# Designing a minibinder for a Paenibacillus MarR family regulator

The target is a MarR family transcriptional regulator from an unclassified Paenibacillus.

Target sequence: MKTINEMRTGALLRSAYQEVAKIINQKMESVGYEDIRTTHTPVLQPLYFSDSGLTATELAERSGITKQSMGELVKYLERQGYIHREKSQKDLRAWLIVLTPKGIEMMNKLYGIVTELDEEFAKKFGEESFSDLRDKLLNFIPIVQTINKR

Starting binder sequence: SEAFARLMRDLDFFAGFIMYNFLRLSPELAQEALEFYFAVKRYAKEGDREAARRAREKYRRVRELLAREPRQERHVRFLDEAYEEFERAVRAS

Modelled complex:
């Protein structure tokens, strides 16, 4: 069996994300959102930071998941009452997906939780060490994207 | 200072917003926004004139790229306000 020092970068990133996601999901459950997981953020995050609704196509493009997978996420979140669809005032052929008041309140709680979690990470890592980790991750993402474009 | 700490929190939020929404749609916007963030952060730590000059260069590029995107007027205003705070902090130092 190989040691953790022999894990390649992709496996380390997946493991780190999985552990963070577990904590976030557990904390969301503890405050009453048992039907929300971090896997729903491809729909929820763009809507939360946008001034207007977005089409399912725009959501899929921003998140990099397939239109089929996006459709399944949208259907689920709409059924749970976190999002709904509106006809675009500017283009009556387009359906815009928007957060409901329930969705906004849920996202407010989610961001409160992730903010508090980052504060705990900084406390346990040391503030400078955690800031350095964040900076390195931010720099790494565009580098990977550049390799993909070659 | 408290003003500078607020600026860095605002720019961390802005960089995160750009990464979440534009990494795939506009890789150049994402890269320029990160470079702006890091130039301001370096200036905050070191007072380096070169870091301030780079921050101004990157602000102009980020603004140009972001203004091309549909429905981003609020985020352009957010960027402009953060940049004004940066320049005020530079003048005070």
């Amino acid at each position: 069996m190989k040691t953790i020092n022999e894990m390649r970068t992709g496996a380390l990133l997946r493991s780190a994300y999985q552990e963070v996601a577990k904590i976030i999901n557990q904390k969301m459950e503890s405050v009453g959102y048992e039907d929300i997981r971090t896997t729903h953020t491809p729909v929820l995050q763009p809507l939360y930071f946008s001034d207007s609704g977005l089409t399912a196509t725009e959501l899929a493009e921003r998140s990099g998941i397939t239109k089929q997978s996006m459709g399944e996420l949208v259907k689920y979140l709409e059924r749970q009452g976190y999002i709904h669809r509106e006809k675009s005032q500017k283009d009556l052929r387009a359906w815009l997906i928007v957060l409901t008041p329930k969705g906004i309140e849920m996202m407010n709680k989610l961001y409160g939780i992730v903010t508090e979690l980052d504060e705990e990470f900084a406390k346990k890592f040391g503030e400078e060490s955690f800031s350095d980790l964040r900076d390195k991750l931010l720099n790494f993402i565009p580098i990977v994207q550049t390799i993909n474009k070659r | 200072s408290e003003a500078f700490a607020r600026l860095m929190r605002d720019l961390d939020f802005f960089a995160g917003f750009i990464m979440y929404n534009f990494l795939r749609l506009s890789p150049e916007l994402a890269q320029e926004a990160l470079e702006f963030y890091f130039a301001v952060k370096r200036y905050a730590k070191e007072g380096d004139r070169e870091a301030a000059r780079r921050a101004r260069e990157k602000y102009r590029r980020v603004r140009e790229l972001l203004a091309r995107e549909p429905r981003q007027e609020r985020h352009v205003r957010f960027l402009d306000e953060a940049y004004e705070e940066f320049e005020r902090a530079v003048r005070a130092s």

Every structure here is computed, and every binding outcome is inferred from those models rather than measured.

## Binder helices 4 and 1

The first design changes Arg74 to Gln, which our calculations indicate disfavors complex formation. Arg74, on helix 4, forms a salt bridge with the target's Asp51. Neutral glutamine cannot supply that charge, which may matter in this starting design, but the variant's placement is too uncertain to tell. The starting design remains the parent sequence.

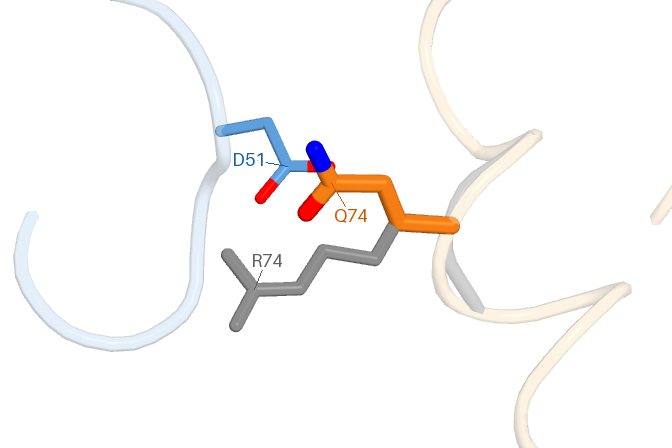
Arg74 to Gln, laid onto the earlier pose beside the target's Asp51, with the old side chain gray, the new one orange and target residues blue. Dashes in these pictures mark polar contacts in a single prediction; the description keeps to bonds found in a majority of the models.

Modelling Leu23 to Thr suggests poorer binding. This helix 1 leucine rests against the target's Ile141 and Gln145, with a backbone hydrogen bond to the latter. Smaller, more polar threonine probably covers that patch less well, although the model cannot dock the variant reliably. Leu23 stays.

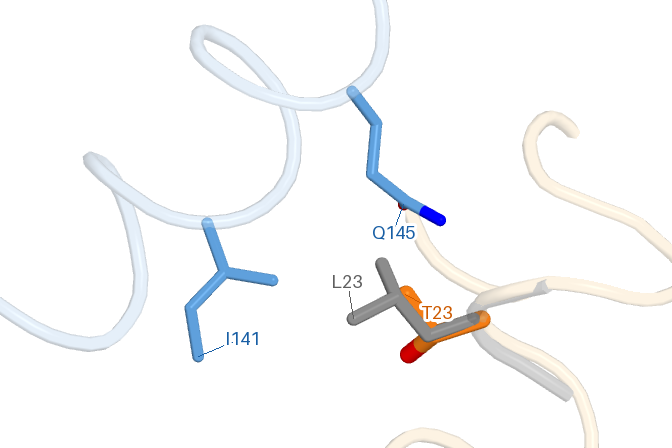
Leu23 to Thr, with the target's Ile141 and Gln145.

With Leu25 changed to Val, the binder's hold is predicted to tighten greatly. Both side chains lie against the target's Glu61 and Arg62, so the visible gains are elsewhere on helix 1. Binder Tyr20 adds a hydrogen bond to the target's Thr41 backbone and a contact with Pro46, while binder Arg24 bonds to the target's Arg62 backbone. The shorter valine may let the helix settle more snugly. This becomes the parent sequence.

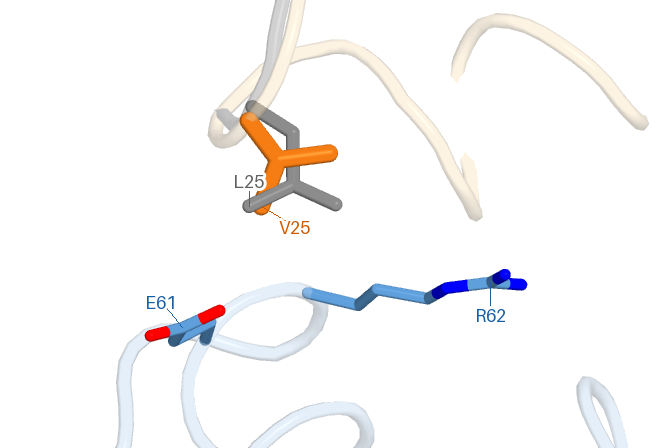
Leu25 to Val, with the target's Glu61 and Arg62.

## Helix 2, helix 4 and the adjoining loop

Next come Leu34 to Ile and Phe38 to Lys, a pair expected to bind more loosely than the parent sequence. Both sit on helix 2. Isoleucine keeps the target's Leu138 but loses Pro142, and lysine trades the ring's contact with the target's Asp135 and Asn139 for a hydrogen bond to Asn139. Binder Arg24 also loses its new bond. Reduced nonpolar coverage could be responsible, but neither substitution can be singled out. Both are dropped.

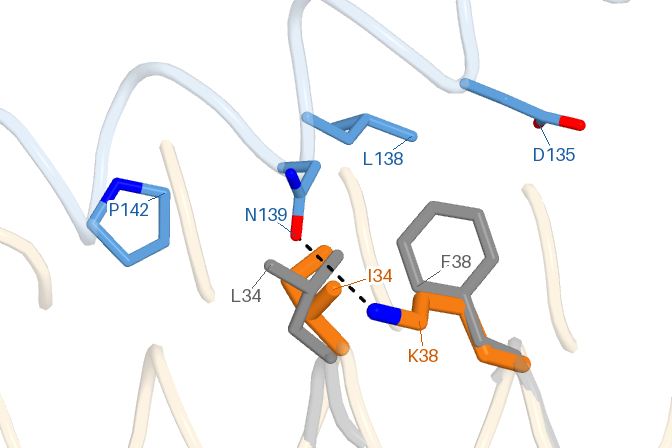
Leu34 to Ile and Phe38 to Lys, with the target's Asp135, Leu138, Asn139 and Pro142.

For His75 to Ala, the calculations favor complex formation. The helix 4 histidine hydrogen-bonds to the target's Phe49 backbone, whereas alanine only grazes that residue, and the salt bridge from binder Arg74 disappears too. In exchange, binder Asp12 and Ala15 come against the target's Arg134 and Leu138, respectively, and binder Arg71 gains a backbone hydrogen bond with the target's Ser50. Removing bulk perhaps allows better seating overall. Ala75 joins the parent sequence.

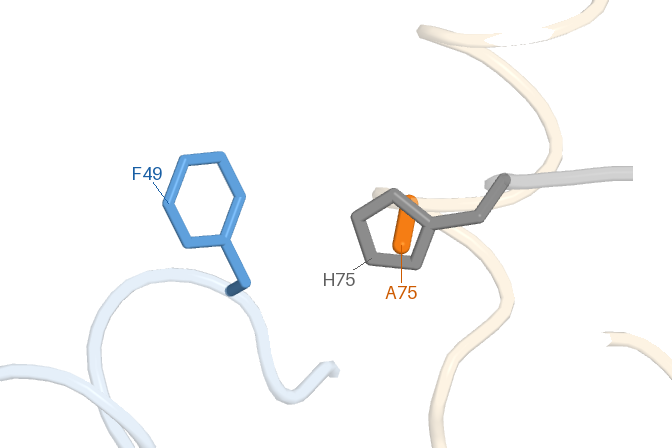
His75 to Ala, with the target's Phe49.

The model for Tyr37 to Met suggests essentially unchanged binding. On helix 2, the tyrosine hydrogen-bonds to the target's Asp135 and leans on Leu138. Methionine keeps only the Leu138 contact, and binder Lys41 and Arg71 each lose a hydrogen bond. A flexible nonpolar side chain appears to be enough here, but with no gain, Tyr37 stays.

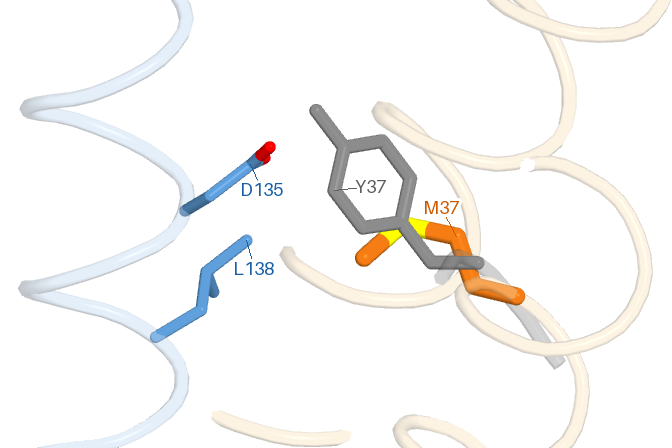
Tyr37 to Met, with the target's Asp135 and Leu138.

Change Tyr37 to Asp instead, and the hold is expected to loosen. Aspartate gives up the target's Leu138 and puts a negative charge near the target's Asp135, where repulsion is likely. Binder Asp12, Ala15 and Asn21 also lose contacts, which gains elsewhere apparently fail to offset. The parent sequence is unchanged.

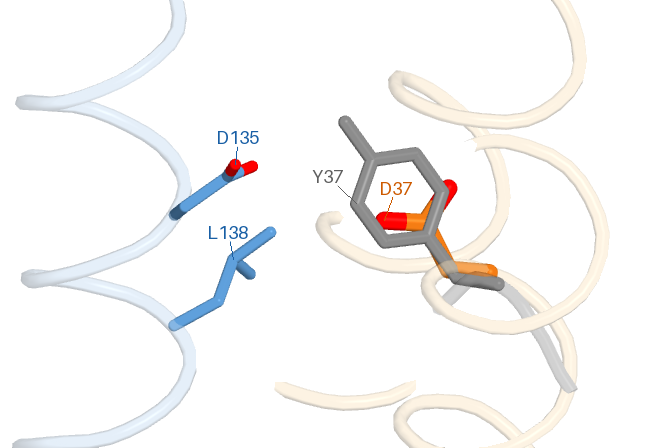
Tyr37 to Asp, with the target's Asp135 and Leu138.

Pro70 to Ala is predicted to be about indistinguishable from the parent sequence. This loop proline merely brushes the target's Glu58, and alanine makes no lasting contact. Nearby, binder Glu73 gains a backbone hydrogen bond while Arg71 loses one. The position seems peripheral, and Pro70 is retained.

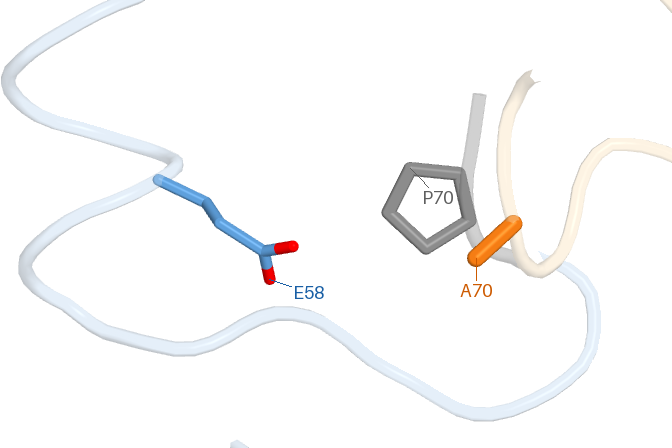
Pro70 to Ala, with the target's Glu58.

## The binding face of helices 1 and 2

Our calculations indicate that Gly16 to Trp disfavors the complex. The glycine, midway along helix 1, has only a faint contact with the target's Leu138. Tryptophan reaches the target's Gln45, but neighboring binder Ala15 comes off Leu138, suggesting that the large ring props the helix away. Gly16 stays.

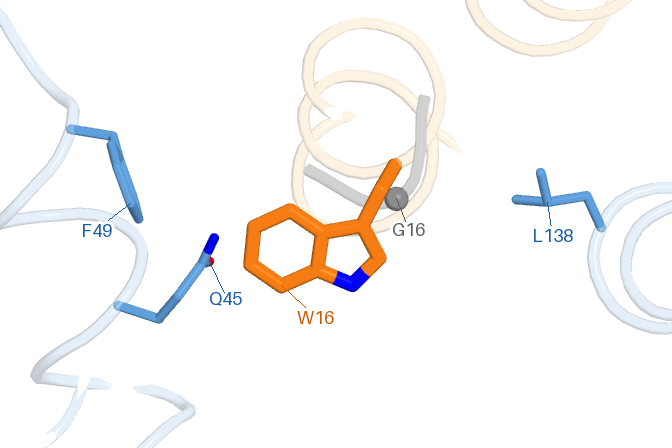
Gly16 to Trp, with the target's Gln45, Phe49 and Leu138.

Modelling Tyr20 to Arg together with Leu23 to Gly suggests much poorer binding. Tyr20 hydrogen-bonds to the target's Thr41 and covers Pro42, Gln45 and Pro46, while arginine offers just a hydrogen bond to Gln45. Leu23 covers the target's Ile141, Pro142 and Gln145, which glycine leaves almost bare. Two broad contacts vanish at once, and glycine may also destabilize the helix, so the blame cannot be divided. Neither substitution is kept.

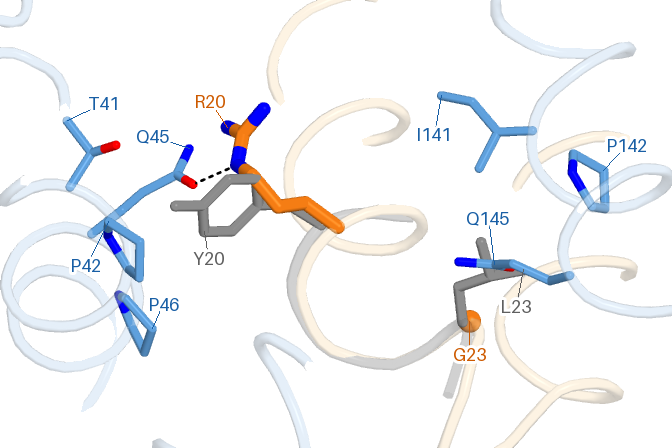
Tyr20 to Arg and Leu23 to Gly, with the target's Thr41, Pro42, Gln45, Pro46, Ile141, Pro142 and Gln145.

With Gly16 to Arg and Phe38 to His, the predicted hold loosens sharply. The arginine brings positive charge close to the target's Arg134, and binder Asp12 and Ala15 lose their close contacts. Histidine still lies against the target's Asp135 and hydrogen-bonds to Asn139. Crowding and repulsion at position 16 would fit the tryptophan result, though histidine may contribute. Both are discarded.

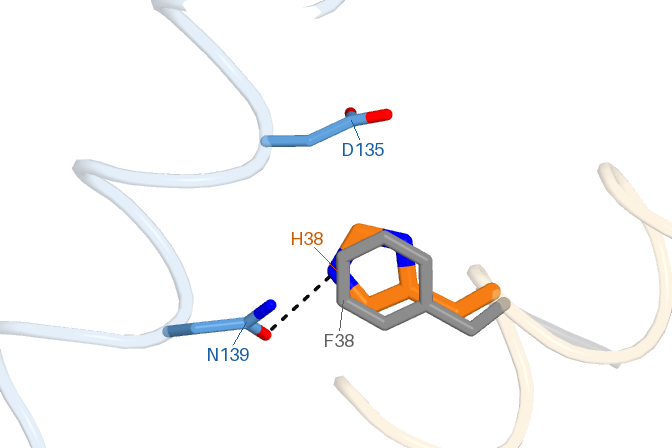
Phe38 to His, with the target's Asp135 and Asn139.

Asp12 to Phe with Leu34 to Ala is expected to bind more tightly than the parent sequence. Phenylalanine gives up a salt bridge to the target's Arg134 but lies against both Arg134 and Leu138. Alanine keeps the target's Leu138 and loses Pro142, while binder Phe38 now reaches Leu138 as well. Fuller burial of that leucine plausibly outweighs the lost polar contacts, though neither substitution is tested alone. Both enter the parent sequence.

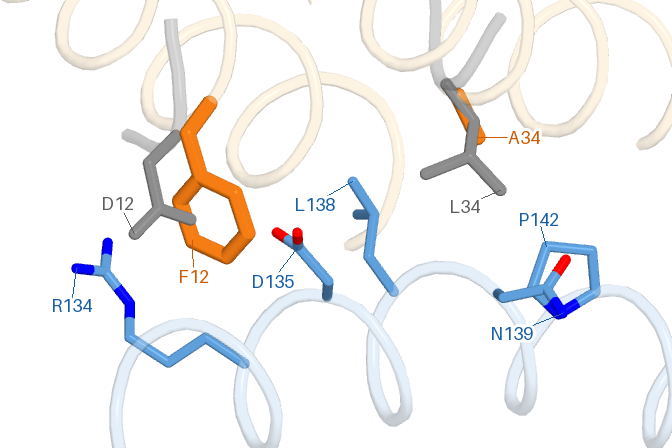
Asp12 to Phe and Leu34 to Ala, with the target's Arg134, Asp135, Leu138, Asn139 and Pro142.

Phe17 to Asp comes out of the calculations as roughly neutral toward complex formation. Both residues contact the target's Phe49 from helix 1, and aspartate adds hydrogen bonds to the target's Gln45 and Tyr111. Binder Ile18 and Asn21 move onto Phe49 as Phe13 leaves it. The new bonds may only repay the loss of aromatic contact. Phe17 stays.

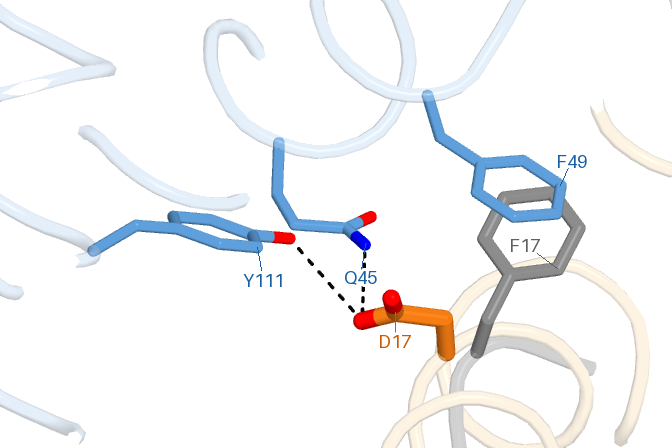
Phe17 to Asp, with the target's Gln45, Phe49 and Tyr111.

## Around the target's Asp51 and Asp135

The model for Arg74 to Asn suggests about the same binding. In this parent sequence, Arg74 has no salt bridge and only skims the target from Tyr48 to Asp51. Asparagine sits against the target's Asp51 and hydrogen-bonds to it. There is probably less to lose here than when glutamine replaced the original salt bridge. Arg74 is retained.

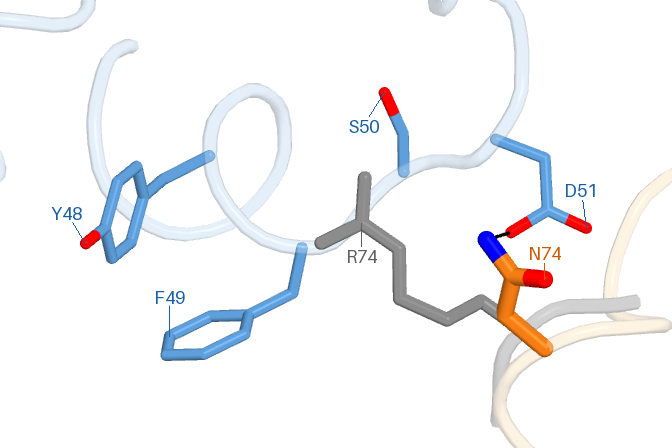
Arg74 to Asn, with the target's Tyr48, Phe49, Ser50 and Asp51.

With Tyr37 changed to Phe, the hold is predicted to loosen greatly. The ring keeps the target's Leu138 but loses all contact with Asp135, and binder Asn21 loses its hydrogen bonds to the target's Gln45 and Arg62. Methionine also lacks the hydroxyl and was tolerated in an earlier parent sequence, so that missing group alone does not explain a drop this large. Tyr37 stays.

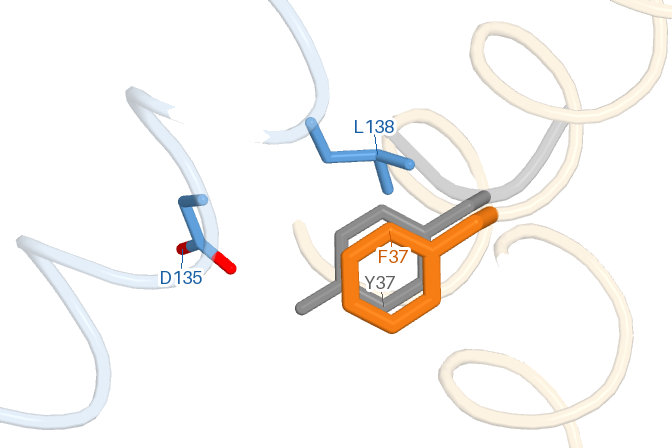
Tyr37 to Phe, with the target's Asp135 and Leu138.

## What this target wants

The best design carries Asp12 to Phe, Leu25 to Val, Leu34 to Ala and His75 to Ala. Its interface is modelled with confidence, and its predicted binding is far better than at the start.

Final binder sequence: SEAFARLMRDLFFFAGFIMYNFLRVSPELAQEAAEFYFAVKRYAKEGDREAARRAREKYRRVRELLAREPRQERAVRFLDEAYEEFERAVRAS

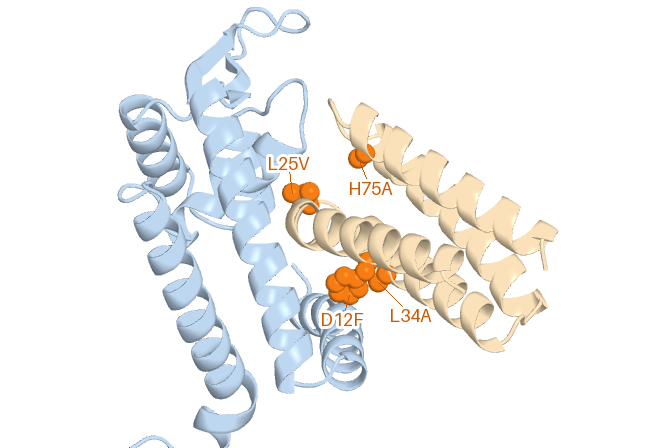
The final complex, with the target pale blue, the binder pale orange and side chains that differ from the start as orange spheres.

The predictions favor nonpolar coverage of the target's Leu138, Ile141 and Pro142, supplied by binder Phe12, Ala15, Met19, Leu23, Ala34, Tyr37 and Phe38. Binder Phe13 and Phe17 cover the target's Phe49, although position 17 also tolerates aspartate. Tyrosine suits position 20, pairing a broad ring with hydrogen bonds to the target's Thr41, and position 37, where it bonds to the target's Asp135. Binder Asn21 and Arg24 hydrogen-bond to the target's Arg62, while Lys41 and Arg71 form salt bridges with the target's Asp135 and Glu58, respectively.

The models also favor compact side chains at three binder positions: glycine at 16, valine at 25 and alanine at 75. They argue against bulk at 16, a small or polar residue at 23, and aspartate or phenylalanine at 37. Extra hydrogen bonds alone bring no predicted gain at 17 or 74, so judge each substitution by how the whole interface fits.